Side-chain swaps in a nanobody against an LRR protein

Our target was the disease resistance R13L4/SHOC-2-like LRR domain-containing protein.

Here is the target sequence: MGANKLTSLPSVIDRLQKLEIFYLGGNQITSVPESLGNLLNLTYLALCDNKLETLPTSFGNLSKLRTLSLHNNQIKVLPVEIVTLQNLDNLSLRNNPLVTRFVNNVQFIPPSLKELAARVVRISLEEDSYLEKVPPILHRYLRSATTCVNPKCKGVYFEARAEHVKFTDFCGKFRIPLLQYLCSPHCTTSDPAVAITSESETEEEPQPSSSRMQRVLLG

Here is the starting nanobody, numbered sequentially along its chain: QVQLQESGGGLVQPGGSLRLSCAASGDISSINQVGWYRQAPGHQRELVAVKTRSGSEAYTESVKGRFTISRDNARKMVYLQMNSLKPEDTAVYYCNALSYSVSDGTVRFNKYWGQGTQVTVSS

Here is the predicted structure of the unmutated complex.
Amino acid sequence: MGANKLTSLPSVIDRLQKLEIFYLGGNQITSVPESLGNLLNLTYLALCDNKLETLPTSFGNLSKLRTLSLHNNQIKVLPVEIVTLQNLDNLSLRNNPLVTRFVNNVQFIPPSLKELAARVVRISLEEDSYLEKVPPILHRYLRSATTCVNPKCKGVYFEARAEHVKFTDFCGKFRIPLLQYLCSPHCTTSDPAVAITSESETEEEPQPSSSRMQRVLLG
Amino acid sequence: QVQLQESGGGLVQPGGSLRLSCAASGDISSINQVGWYRQAPGHQRELVAVKTRSGSEAYTESVKGRFTISRDNARKMVYLQMNSLKPEDTAVYYCNALSYSVSDGTVRFNKYWGQGTQVTVSS
Repeated sequence: MGANKLTSLPSVIDRLQKLEIFYLGGNQITSVPESLGNLLNLTYLALCDNKLETLPTSFGNLSKLRTLSLHNNQIKVLPVEIVTLQNLDNLSLRNNPLVTRFVNNVQFIPPSLKELAARVVRISLEEDSYLEKVPPILHRYLRSATTCVNPKCKGVYFEARAEHVKFTDFCGKFRIPLLQYLCSPHCTTSDPAVAITSESETEEEPQPSSSRMQRVLLG
Repeated sequence: QVQLQESGGGLVQPGGSLRLSCAASGDISSINQVGWYRQAPGHQRELVAVKTRSGSEAYTESVKGRFTISRDNARKMVYLQMNSLKPEDTAVYYCNALSYSVSDGTVRFNKYWGQGTQVTVSS
């Protein structure tokens, strides 16, 4: 399925569970279904030369993946889950509008009353306690909470989540923008000691040469 | 440091069900991915199910539709609900966790394993 006019992938592609090599380069694909992450035997995935803007977080499940070609797309950030691809040797990202500076996410949609109440339940009560105290109709929803990635905040979120971008060296590339989700816009994953001085560093655009020199000298 | 302890294995008849539990102890706040693997005698350890912090799940084809992975962060538990068990599901089942932290410039990983629990489906 090389260079042709495909615009999307059907979700039934996850039925190709034995597939090791999947070439989808040179199409007009705008999105990839979450079910692509079910192809656990993939070692090579080419999605280059498409119109992708995002990747599904399920790509973190592709533990056998060695090559991922994403060049010539419309990608601004990669999901943080991509770092779990510990076997990845080749990552192609050239010619994408990758962000170089994190701007605070002003498009944060605040939590509903239902979500605010559910957060209080999940923070305040253990599962065996809230399963006894709330109607069974709410149990699936309450169990769906995601813990904030900040280990010090211990917060949870459901649908309303803040976005944060970290710039991380990965797979031989420098400053890859990785999208993380947080329970609120004020939560941060910065080192607490750095957090005392981090207002300007967290919100400022890093100088590429300065940051690159720092990493080289430390590593 | 995280320690994992599996329980819930045992002997079951074909078509039966078991629920495996994996208790996590230690600093689990950084656990980003949990999973279950299994190893039958004479075979390599294989992935059965995986679940990320964002809730994305994947299953090996032979168990899809029959097994469900779940995670309870408040109780520090990972579960594997196994329904419609078959003799080929007989194996030692291992709980797995992956911890990673992403900061500007670096990624840090730790991988944790339990000691395993035996599941036997008699024909």

Every structure and every effect on binding that follows was predicted by computer rather than measured.

The first mutant carried S54W, in the binder's CDR2, and this swap was predicted to strongly disfavor binding. The serine had hydrogen-bonded to target T57, whereas with tryptophan the binder could not be placed reliably. Perhaps the ring was too bulky. The starting design remained our best so far, the incumbent.

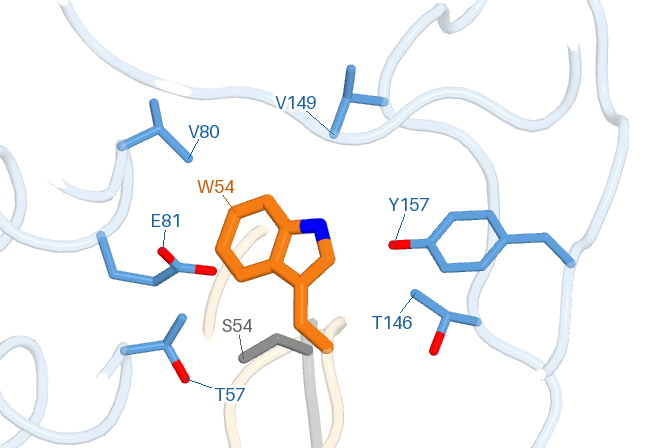
S54W laid onto the starting pose near target T57 and E81, with the old side chain gray, the new one orange and target residues blue. The close-ups each come from a single predicted structure, whose polar contacts are dashed; a bond that most other predictions lack is treated as absent in the text.

Relative to the incumbent, Q33R, S103G and F109L made a better predicted binder, and all were carried forward. In CDR1, arginine kept glutamine's hydrogen bond to the backbone of target G60. In CDR3, position 103 gave up a backbone hydrogen bond to target T168, while L109 stayed against target Q86 but left V83. These contacts don't explain the gain, and no single swap can claim it.

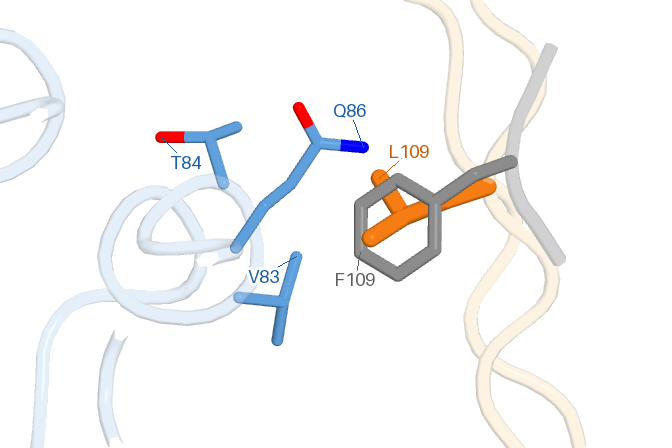
F109L beside target V83, T84 and Q86.

The mutant with V102I and G103T gained predicted affinity and became the incumbent. Like valine, I102 rested against target K166 and T168, and it added a backbone hydrogen bond to K166. T103 found no lasting partner. Elsewhere, binder R33 gained a hydrogen bond to the backbone of target T84, although binder V107 left target T168 and binder K111 lost its bond to target Q86. The new bonds may have outweighed those losses.

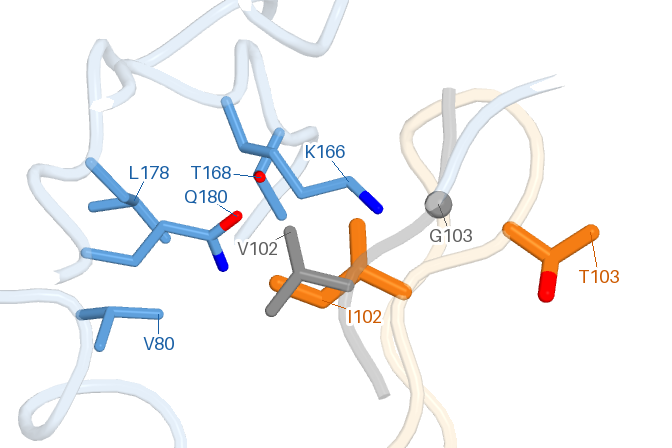
V102I and G103T near target V80, K166 and T168.

Together, S29K, Y100A and T103I were predicted to leave binding about unchanged, so the incumbent stayed. K29 still touched target P151, without serine's hydrogen bond. Tyrosine had covered target V80, V83 and T84, while alanine reached only V83, and position 103 remained unengaged. New CDR2 contacts, including a hydrogen bond from binder S54 to target E81, may have compensated.

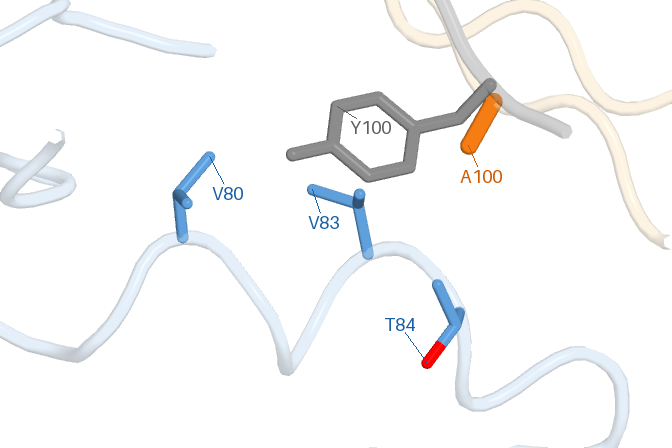
Y100A facing target V80, V83 and T84.

Next came E57Y, which was predicted to perform like the incumbent and was not kept. Glutamate and tyrosine both merely brushed target N38 and N61, which probably explains why trading a charge for a ring mattered so little.

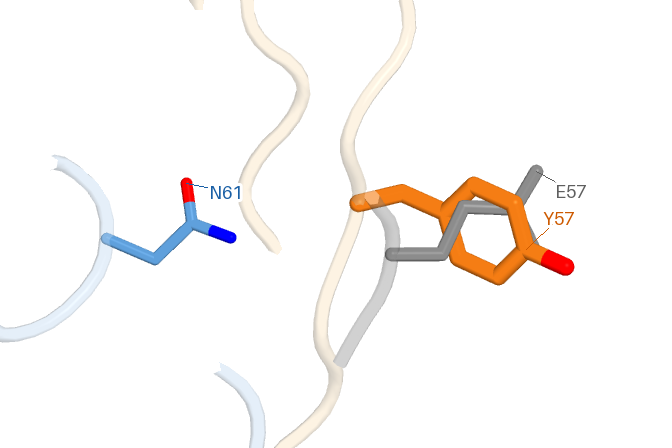
E57Y alongside target N61.

With S56V and L109F in the binder, modelled binding weakened sharply. Valine kept the contact with target S58 but, lacking a hydroxyl, lost serine's hydrogen bond to target N61. Phenylalanine lay against target Q86 as leucine had, yet binder R33 lost its bond to the target's T84 backbone. Either missing bond could have contributed, and the pair was dropped.

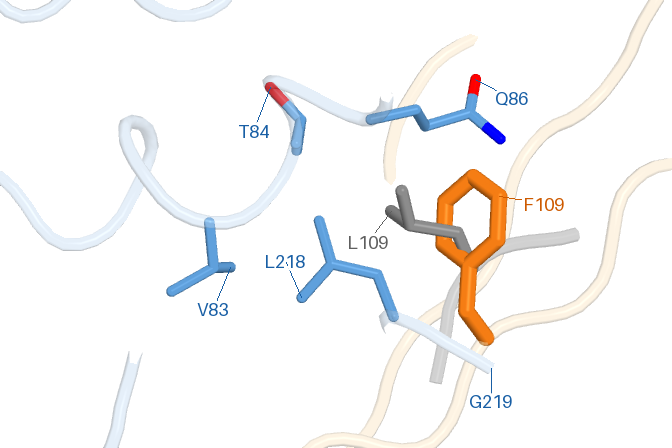
L109F near target V83, T84 and Q86.

The swaps E57S and D104H had a roughly neutral influence on predicted binding and were not retained. Serine grazed target N38 and N61 just as glutamate had, and neither residue at binder position 104 held a steady contact. Apparently the binder could spare these negative charges.

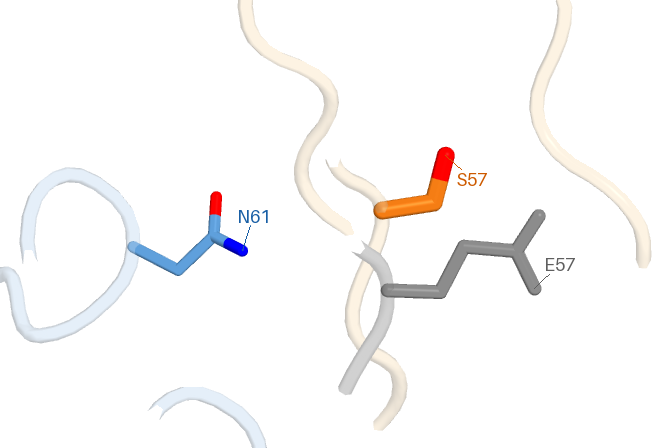
E57S alongside target N61.

Compared with the incumbent, R33T, S54L and L109Y made a far poorer predicted binder, with no dependable placement on the target. R33 had hydrogen-bonded to target Q86 and the backbones of G60 and T84, a span that short threonine could hardly cover. S54 had only skimmed target T57, E81 and T146, and L109 had leaned on target Q86. Losing arginine is a plausible cause, but so is the added bulk at either other position.

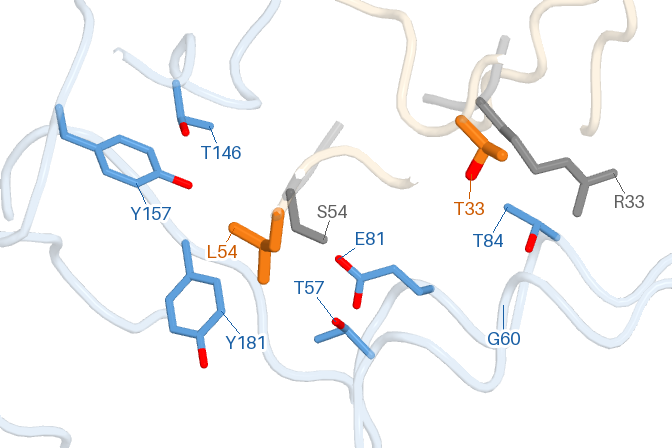
S54L and R33T among target T57, G60, E81 and T84.

The mutant with S29K and G105A roughly kept its predicted affinity, leaving the incumbent in place. Lysine stayed against target P151 but hydrogen-bonded to the backbone of target C153 instead of P151. Alanine lost glycine's backbone-to-backbone bond with target D169 and made only glancing contact there. Either that bond was dispensable, or gains such as binder T52 meeting target G60 offset it.

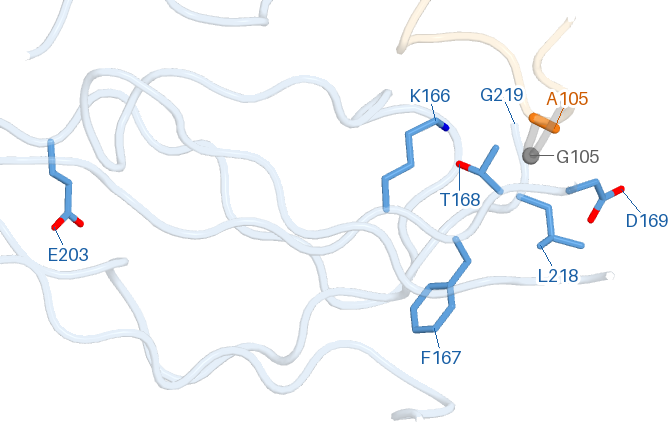
G105A beside target F167, T168 and D169.

In combination, A58S and L109F were predicted to weaken binding. Alanine had nestled against target L40 and N61, and serine kept those contacts while adding hydrogen bonds to target N38, N61 and the G37 backbone. Phenylalanine reached target V83 as well as Q86. However, the bonds from binder R33 to target T84 and from binder S56 to target N61 disappeared. New hydrogen bonds need not pay off, since polar groups must shed water to form them and may displace existing partners.

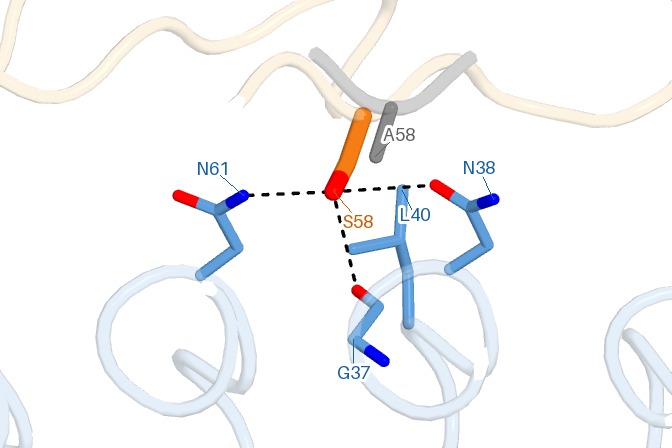
A58S among target G37, N38, L40 and N61.

When N32Y, L98N and G105H were assessed, predicted binding fell far below the incumbent's. Beforehand, N32 had no stable contact, L98 sat against target T84, and G105 bonded to the backbone of target D169. The mutant's pose was too uncertain to read. Making position 98 polar may have hurt, as may either new ring, and we cannot separate these effects.

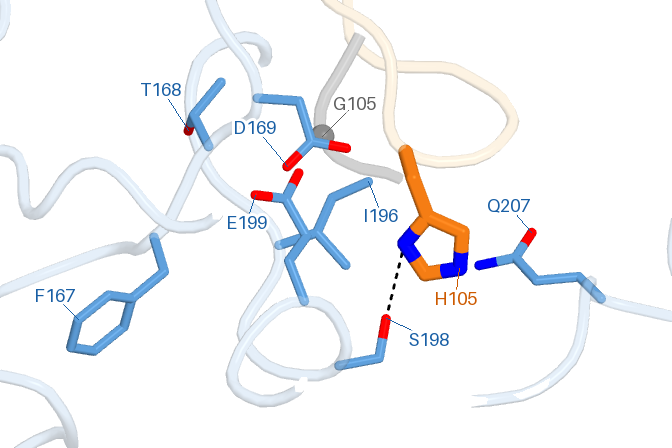
G105H near target F167, T168 and D169.

On its own, D104S in the binder left predicted binding essentially as it was, and the incumbent stood. Aspartate had no consistent partner and serine only flicked past target V194, again suggesting that this side chain contributed little.

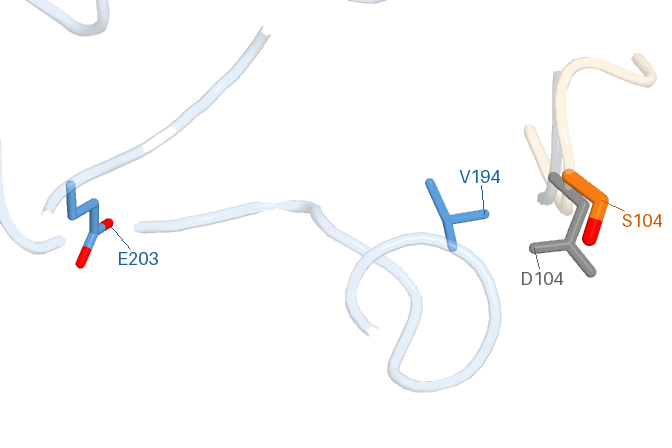
D104S with target V194 and E203.

The swaps V50L, D104I and L109Y strongly disfavored binding in the prediction. Leucine touched target N61 as valine had, and position 104, previously free, just grazed target F167. Tyrosine kept the contact with target Q86 and hydrogen-bonded to the V83 backbone. CDR3 gained backbone bonds to target T168, but binder Y100 left target V80, and binder G105 lost its bond to target D169. The bond from binder R33 to target T84 vanished too, as in both L109F mutants, so a ring at 109 may have disturbed the arginine.

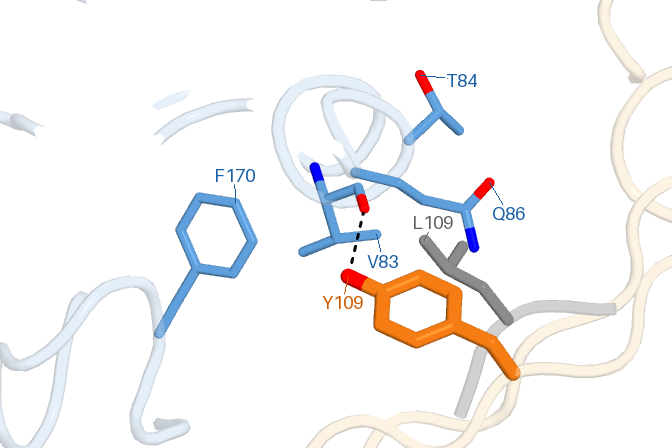
L109Y near target V83, T84, Q86 and F170.

Against the incumbent, V50K, R53I and I102H gave a much poorer predicted binder. K50 stayed on target N61 and added hydrogen bonds to its backbone and to target S63. I53 kept target V149 but lost arginine's contact with T147 and its bond to the C148 backbone. H102 lost isoleucine's hold on target K166 and scarcely reached T168. The whole pose shifted, so the damage cannot be pinned on one swap.

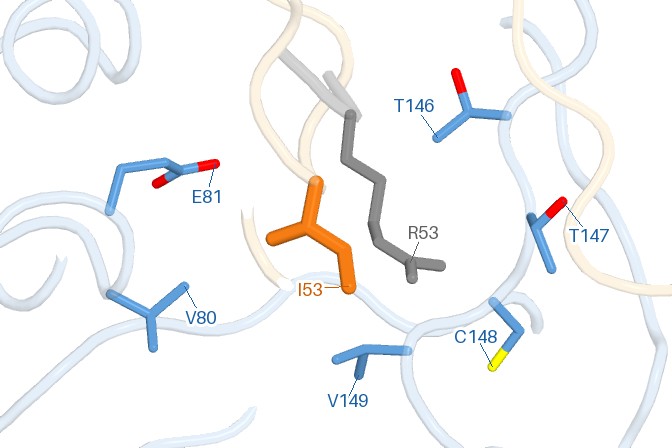
R53I beside target T147, C148 and V149.

The T52L mutant gained predicted affinity and became the incumbent. Threonine had hardly reached target N61, whereas leucine settled against target S58, G60 and N61. This swap came alone, so it earns the credit, probably because the longer nonpolar side chain filled unused space. The gain came despite the loss of a salt bridge between binder R75 and target D128.

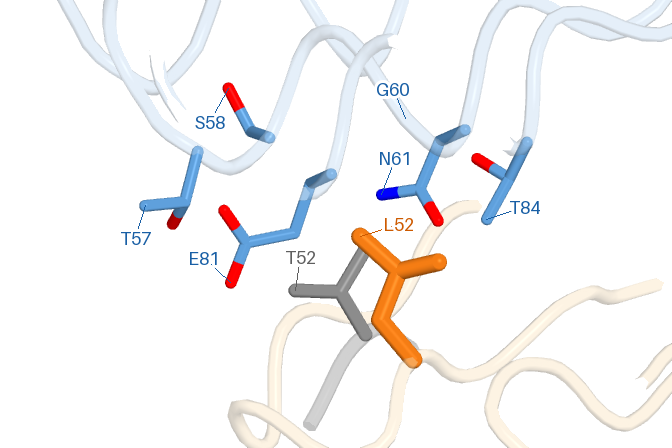
T52L beside target S58, G60 and N61.

That mutant was the best design overall, with far better predicted binding than the start and a confidently modelled interface. It carried Q33R, T52L, V102I, S103T (by way of glycine) and F109L.

Here is its sequence: QVQLQESGGGLVQPGGSLRLSCAASGDISSINRVGWYRQAPGHQRELVAVKLRSGSEAYTESVKGRFTISRDNARKMVYLQMNSLKPEDTAVYYCNALSYSITDGTVRLNKYWGQGTQVTVSS

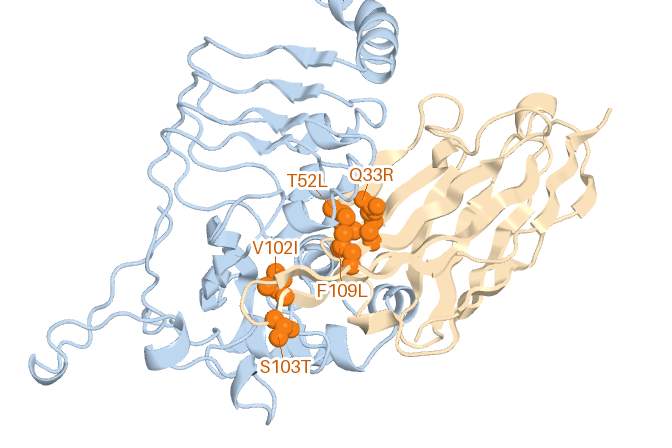
The final complex, with the target pale blue, the binder pale orange and side chains that differ from the start as orange spheres.

So what did this target want? Around target S58, G60 and N61, the predictions favored leucine at binder position 52, the only gain traced to a single swap. Beside it, binder S56 supplied a small hydrogen-bonding side chain, with compact, nonpolar V50 and A58 nearby. They also favored designs with a long hydrogen-bond donor, binder R33, spanning target G60, T84 and Q86. In CDR3, the largely nonpolar L98, Y100, V107 and L109 covered the target from V80 to Q86, while binder I102 held the target strand at K166 and T168.

The predictions tolerated the swaps tried at binder positions 29 and 57, several residues at 103 and 104, and even alanine at 100 or 105 alongside other changes. They argued against tryptophan at 54 and, less certainly because the swaps came in groups, against a ring at 109 or a short side chain at 33. More broadly, they favored adding close contact while preserving the hydrogen bonds of binder R33 and S56 over trading those bonds for new ones.